The starting design was a nanobody against an AMP-binding enzyme C-terminal domain-containing protein from Actinomycetota. No assay was performed, so every structure and every effect on binding here is a model's prediction.

Target: MYIRGGYNVYPIEVENHLGQHELVDRVAVTGSAAPVLGEIGVAFVVPADAANPPTLEQLRAWCNERLASYKAPDALVLLDELPLTAMSKIDKRALAPAAAEAEKAWER

Starting nanobody, numbered sequentially along its chain: EVQLVESGGGLVQAGGSLGLSCSASGLIFSFYIMGWYRQAPGKQREFVARIFPSGTTVYADTVKGRFTISRDNAKNTVYLQMNSLKPEDTAVYYCSSYIVVPLDYWGQGTLVTVSS

Co-folded model of the target and the binder:
């Protein structure tokens, strides 16, 4: 859970919905600290086809079809694989430095 | 400030080879997808090659088998080795980087001319 502009956002809800998009193979969502909003949503996406990745606009529109607008991710980071723990679960701690870098780029 | 600086462009004969490089500063290079695009006179900018932080590569069909993208994270540099060059490869080649889509950083470009 992260808090965006005073609203609770649950990554699993956003991940489940984004994962249904035809251009998305795998996804992880995490909050990153940001000015004004407190936190923003960062989506880490492994595209279904590396030659035809989704855009942030496509994924935000996909979220807006079923989710409240504040739940749509603010930034998109494309990866060719997600980092895994020894138990084969997504290692969100390994994503934190990239989430912080994505937030800095989003502020610009 | 992010800066991308291309080098290695020039005049080369058809069938020849040329290596381009792009030096990056002002970013944590190991997190960024690096890419090459090109723009021929009177045409739209087109994708050439992309390399992920992990080393995974993607190529446009028009260059596959002839061009090789690589990166050196210790030197903050991405490379494009161009072999079997054709006159239609003549273009300004641009280095790009991104982590947050659609926010892209672009170099100023380096001209490659392939003469018959």
């Amino acid at each position: 859970m992260y808090i965006r502009g005073g609203y609770n956002v649950y990554p699993i809800e956003v991940e489940n919905h984004l994962g249904q998009h035809e251009l998305v193979d795998r996804v992880a969502v995490t909050g990153s600290a940001a000015p004004v909003l407190g936190e923003i949503g960062v989506a880490f996406v492994v595209p279904a086809d590396a030659a035809n990745p989704p855009t942030l606009e496509q994924l935000r529109a996909w979220c807006n079809e079923r989710l409240a607008s504040y739940k749509a991710p603010d930034a998109l980071v494309l990866l060719d694989e997600l980092p895994l723990t020894a138990m084969s679960k997504i290692d969100k701690r390994a994503l934190a430095p990239a989430a912080a870098e994505a937030e800095k780029a989003w502020e610009r | 400030e992010v800066q991308l600086v291309e080098s290695g462009g020039g005049l080369v004969q058809a069938g020849g080879s040329l290596g381009l490089s792009c030096s990056a500063s002002g970013l944590i290079f190991s997190f960024y997808i690096m890419g090459w695009y090109r723009q021929a006179p009177g045409k739209q900018r087109e994708f050439v090659a992309r390399i992920f932080p992990s080393g995974t590569t993607v190529y446009a069909d028009t260059v596959k088998g002839r061009f090789t993208i690589s990166r050196d994270n210790a030197k903050n540099t991405v490379y494009l080795q161009m072999n079997s060059l054709k006159p239609e490869d003549t273009a300004v080649y641009y280095c790009s980087s991104y982590i947050v889509v659609p926010l892209d950083y672009w170099g100023q470009g380096t001209l490659v001319t392939v003469s018959s």

All three binding loops reached the target. In CDR1, I28 and Y32 met the target's helical E101, while F31 rested on its P97. CDR2 lay against target loops at A50 and D80, where the binder's S54 and T56 hydrogen-bonded to the acid. In CDR3, I99, V100 and V101 covered the target's A75 to L78 strand and neighboring helix, and Y105 reached the target's R108. This design was the initial baseline.

Applied to the baseline, F52Y, S54G, V58W and L103N were together predicted to favor binding strongly. In CDR2, Y52 kept the ring's contacts with the target's L79 and D80, added L78, and hydrogen-bonded to the backbone of A50, a bond the binder's R50 gave up. Binder residues 54 to 56 now offered backbone hydrogen bonds to the target's D80, perhaps because glycine let the turn curl around the acid. W58 touched only the target's A51, and N103 lost the leucine's contact with the target's A105. No edit could be credited alone, and all were carried forward.

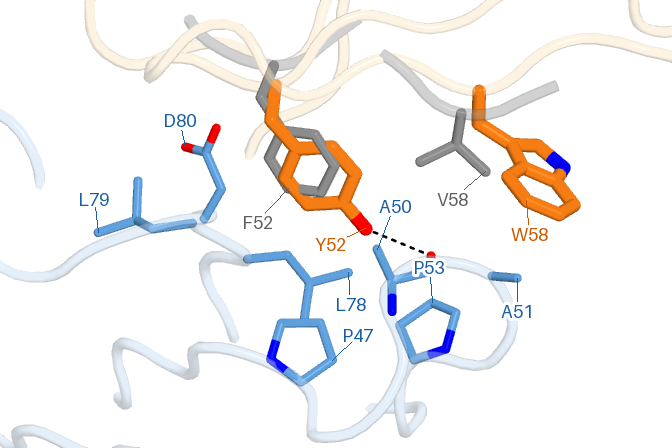
F52Y and V58W near the target's A50, A51 and L78 to D80, with old side chains gray, new ones orange and target residues blue. These views use one predicted model apiece and draw its polar contacts as dashes; the text goes by what most predictions agree on, which may be fewer bonds.

The model suggested that the next step, I33V, Y52H, G54E and V100P, left affinity far lower than before. No reliable pose emerged, so only the old contacts offered clues. E54 would put an acid beside the target's D80, and proline would constrain CDR3 where V100 had fitted against the target's A75, A102 and A105. Either could have hurt, as could shrinking the binder's I33 or Y52.

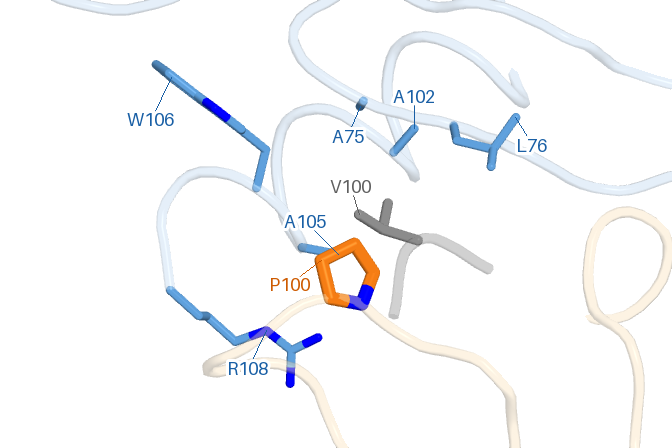
V100P laid onto the earlier pose, near the target's A75, A102 and A105.

Think of Y32Q, Y52N, T56R and Y98V as a large predicted downgrade to binding. The model could not place this variant with confidence. The step replaced side chains that had hydrogen-bonded to the target's E101, A50 and D80, whereas the binder's Y98 had held no steady contact. Arginine might seem a natural partner for D80, but any benefit was hidden in this combination.

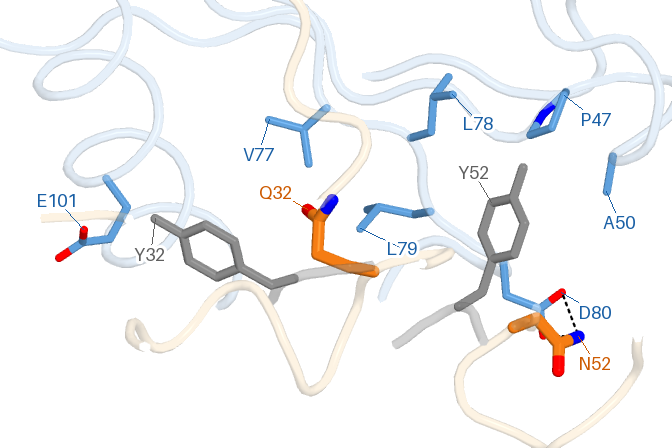
Y52N and Y32Q with the target's A50, L78 to D80 and E101.

On the same baseline, I33Q and W58V were predicted to favor binding. The restored valine touched both A50 and A51 of the target, suggesting that a compact side chain suited these small residues. Q33 only grazed the target's L78, against which isoleucine had packed. Elsewhere, the binder's Y52 reached the target's P47, and its Y105 hydrogen-bonded to R108. Both edits entered the baseline, their separate contributions unknown.

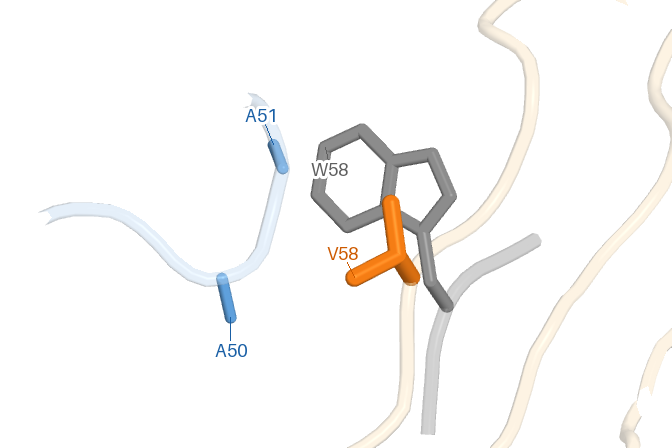
W58V beside the target's A50 and A51.

According to the model, G26K with V100P left affinity much lower than before. No trustworthy pose was found. G26 had scarcely reached the target's E101, while V100 had nestled among its A75, A102, A105 and W106. Proline, which restricts the backbone and lacks an amide hydrogen, was therefore the likelier culprit, though it was not tested alone.

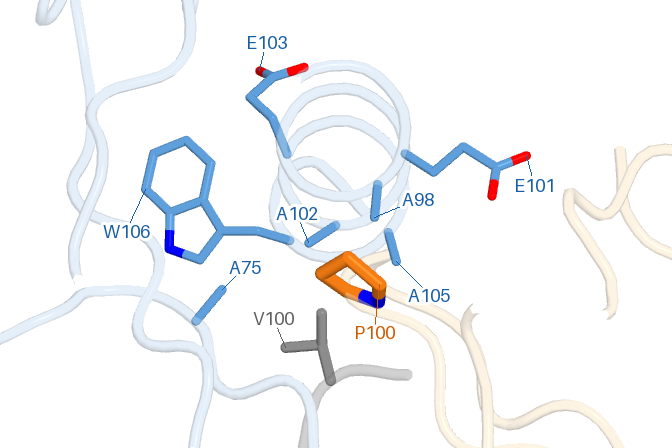
V100P laid onto the earlier pose, beside the target's A75, A102, A105 and W106.

Y52R with V100N amounted to a major predicted downgrade to binding. The model settled on no convincing complex. Y52 had lain among the target's P47, A50, L78 and L79, and V100 against its alanine-rich helix face. Charged or polar groups would probably shed water in these greasy spots with little in return.

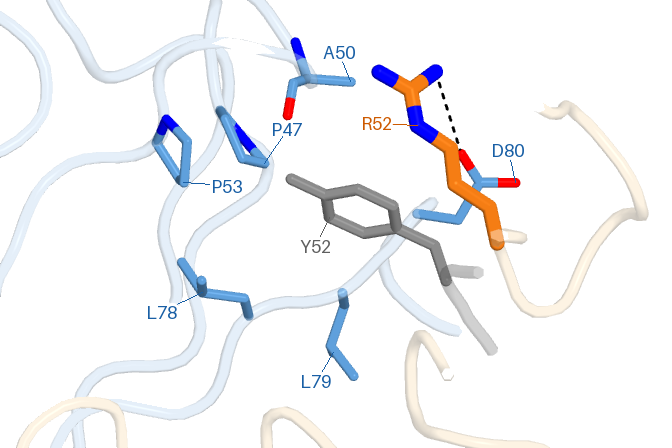
Y52R near the target's P47, A50 and L78 to D80.

Applied to the baseline, G55Y was predicted to be binding-neutral. Tyrosine kept the backbone hydrogen bond to the target's D80, and its ring found no partner. This CDR2 position apparently worked through its main chain and had room for bulk. The baseline kept glycine.

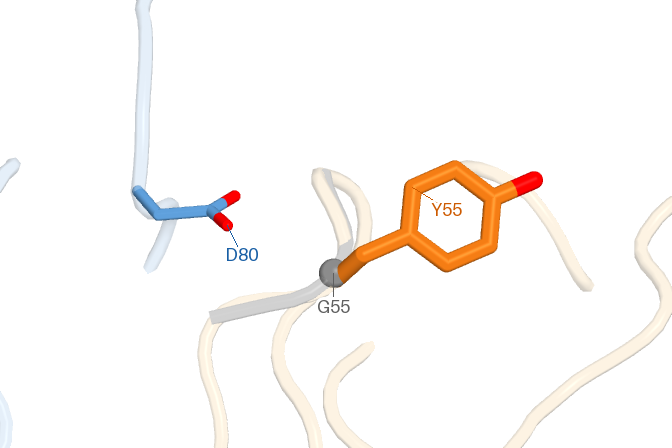
G55Y beside the target's D80.

The model suggested that Y98K left affinity about where it was. Lysine gave up the tyrosine's contact with the target's L78, while the binder's V101 gained packing on L76 and L78 and a backbone hydrogen bond with L76. Either these changes offset each other or the ring had contributed little. The edit was not kept.

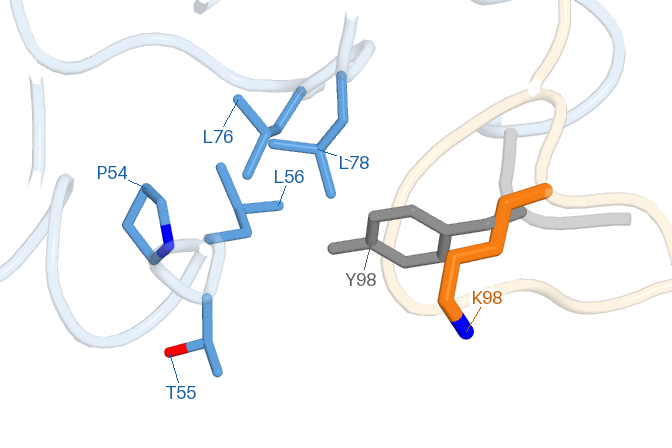
Y98K near the target's L56, L76 and L78.

Think of I28Y with T56Q as a steep downgrade to predicted binding. In CDR1, I28 had packed on the target's E101 and bonded to it through the backbone, whereas Y28 rested on P97 instead. Q56 kept its backbone bond to the target's D80 and touched A50, but lost the threonine's side-chain bond to the acid. Both acids thus lost hydrogen bonds, which plausibly outweighed the added packing.

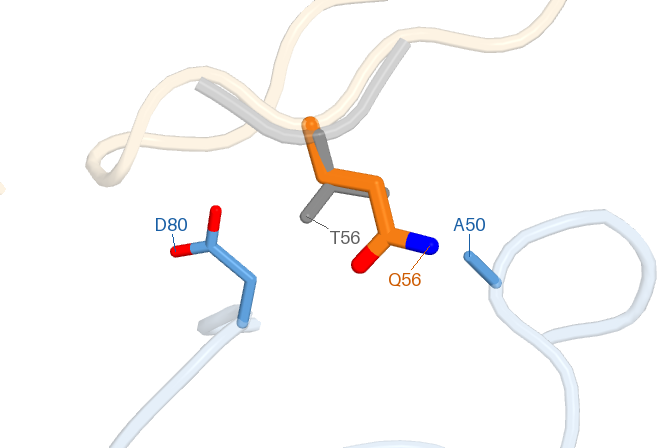
T56Q with the target's A50 and D80.

Made alone on the baseline, Y52E was predicted to disfavor binding strongly. No dependable pose remained, and this time the loss could be assigned to position 52. Glutamate removed the ring and the hydroxyl, and would bring negative charge onto a largely nonpolar patch beside the target's D80, a likely mismatch in both shape and charge.

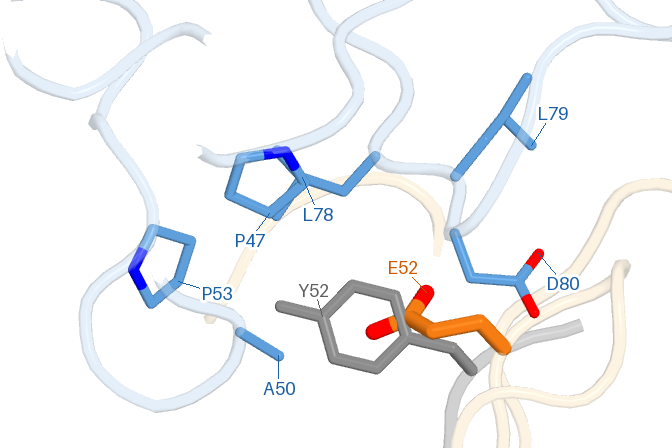
Y52E near the target's P47, A50 and L78 to D80.

In the model, L27Y, F31M, Y52W and Y105L left affinity far below the baseline's. The variant's placement was too uncertain to read. L27 had been marginal, but the other edits replaced aromatic contacts across the site: F31 on the target's P97 and A98, Y52 around its A50, and Y105 on its R108. The blame could not be divided.

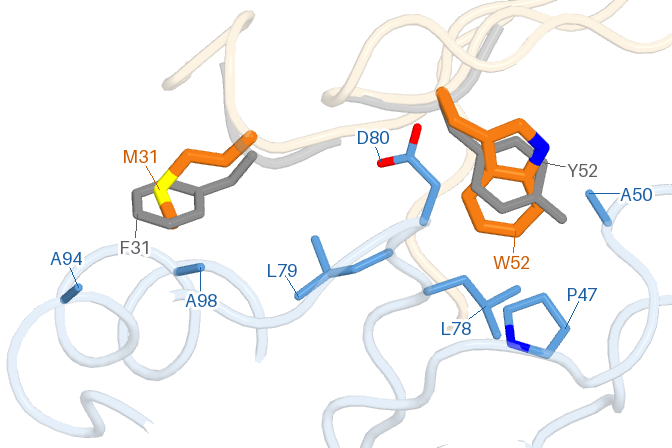
Y52W and F31M with the target's A50, L78 to D80 and A98.

Consider L27D, Y52W, G55Q and Y98L a predicted downgrade to binding. W52 covered the same target residues as tyrosine but lacked the hydrogen bond to the backbone of A50, hinting that a ring alone was not enough. Q55 kept its backbone bond to the target's D80. D27 and L98 made no lasting contact, and the binder's Y105 lost its packing on R108. The binder's V101 regained its backbone bond with the target's L76, yet the baseline stood.

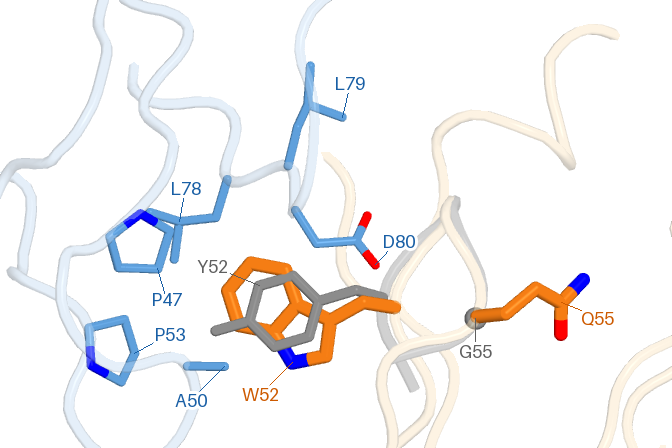
Y52W and G55Q near the target's P47, A50 and L78 to D80.

Applied to the baseline, P102D was predicted to favor binding greatly. Neither residue touched the target steadily, so the effect appeared indirect. The binder's Q33 now hydrogen-bonded to the backbone of the target's L78, and V101 packed on L76 and bonded to it backbone to backbone, while Y98 eased off L78. Removing proline may have freed CDR3 to settle along the strand, though aspartate's own role was not separated. This became the baseline.

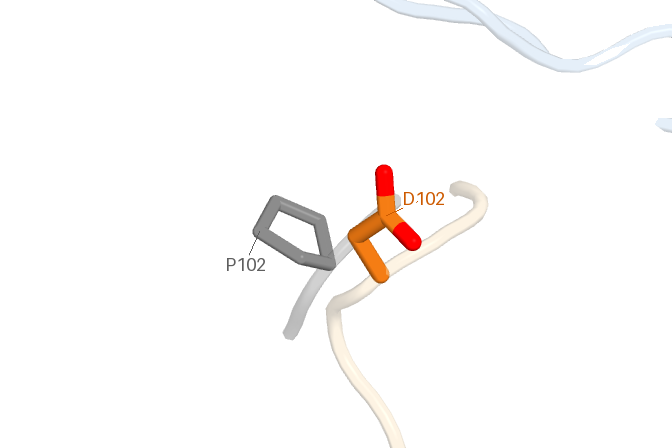
P102D, with no target residue near enough to be drawn.

The model suggested that Y52W with I99V left affinity much lower than before. Tryptophan again kept the packing without the bond to the target's A50. Valine, just one carbon shorter than isoleucine, lost steady contact with the target's V77, E101 and A102. The binder's Q33 also lost its bond, and F31 and V58 shed contacts, suggesting that the whole interface had loosened.

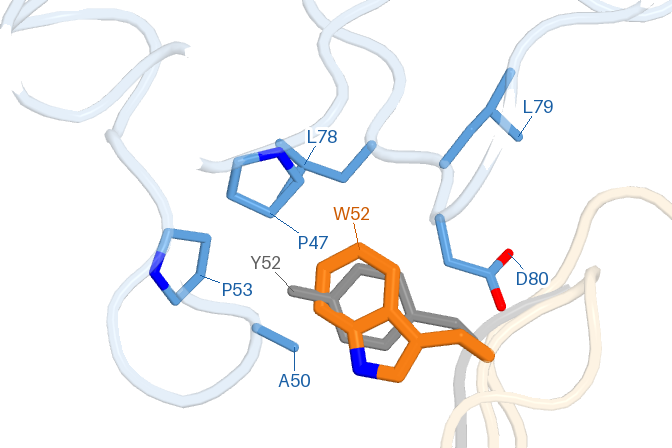
Y52W among the target's P47, A50 and L78 to D80.

Think of G55A with Y105P as a large downgrade in computed binding. A55 retained the backbone bond to the target's D80, while P105 lost the packing on R108. The binder's Q33, V101 and D104 lost their bonds to the target's L78, L76 and R108, respectively. Since position 55 had tolerated tyrosine, a proline distorting CDR3 was the more plausible cause.

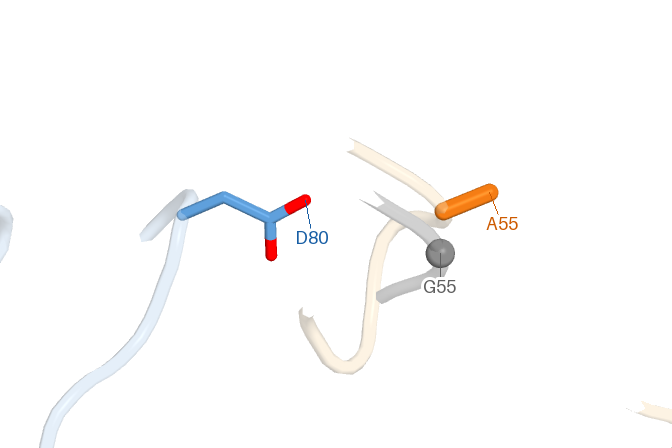
G55A beside the target's D80.

Applied to the baseline, V58G and Y98L were predicted to disfavor binding sharply. Glycine hardly reached the target's A50 and A51, and L98 lost an already faint contact with L78. The binder's Q33 lost its bond to L78, although V100 picked up the target's W106. Position 98 had earlier accepted lysine, which pointed toward the missing valine without proving it.

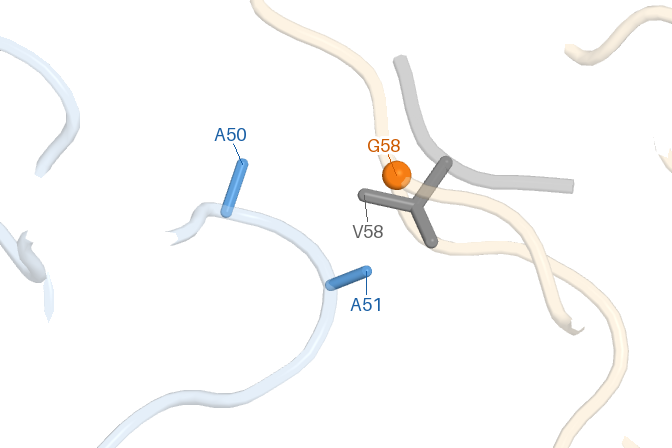
V58G beside the target's A50 and A51.

The best design overall was the baseline established by P102D, which also carried I33Q, F52Y, S54G and L103N. It had a confidently modelled interface and was predicted to bind far better than the start.

Final design: EVQLVESGGGLVQAGGSLGLSCSASGLIFSFYQMGWYRQAPGKQREFVARIYPGGTTVYADTVKGRFTISRDNAKNTVYLQMNSLKPEDTAVYYCSSYIVVDNDYWGQGTLVTVSS

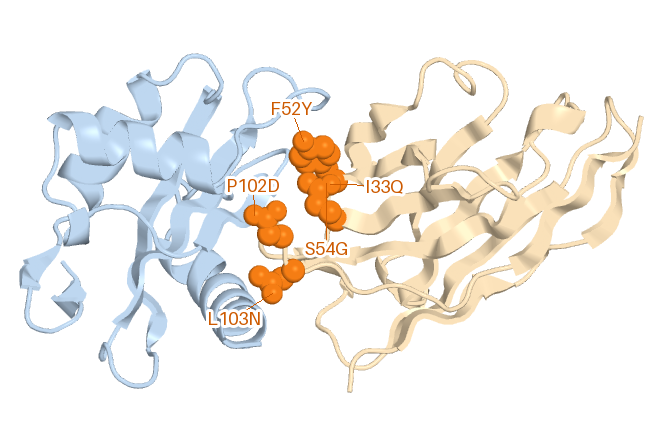
The whole final complex, with the target pale blue, the binder pale orange and side chains that differ from the start as orange spheres.

For this target, the predictions favored tyrosine at binder position 52, with a ring to cover the target's P47, L78 and L79 and a hydroxyl to reach the backbone of A50. They favored a CDR2 turn presenting its backbone to the target's D80, with glycine at 54 and threonine at 56, and a compact valine at 58 against the target's alanines. Along the target's strand and helix, the preferred design used nonpolar I99, V100 and V101, with Q33 bonding to the strand's backbone and aspartate in place of proline at 102. The binder's I28, F31 and Y32 held the target's P97 and E101 region, and Y105 covered its R108. Binder positions 55 and 98 each tolerated a very different side chain.

The clearest thing to avoid was an acid at binder position 52. With less certainty, because the edits came in groups, the predictions also disfavored other replacements for Y52, proline at 100 or 105, a polar residue at 100, longer side chains at 28 or 56, and trimming I99 or V58.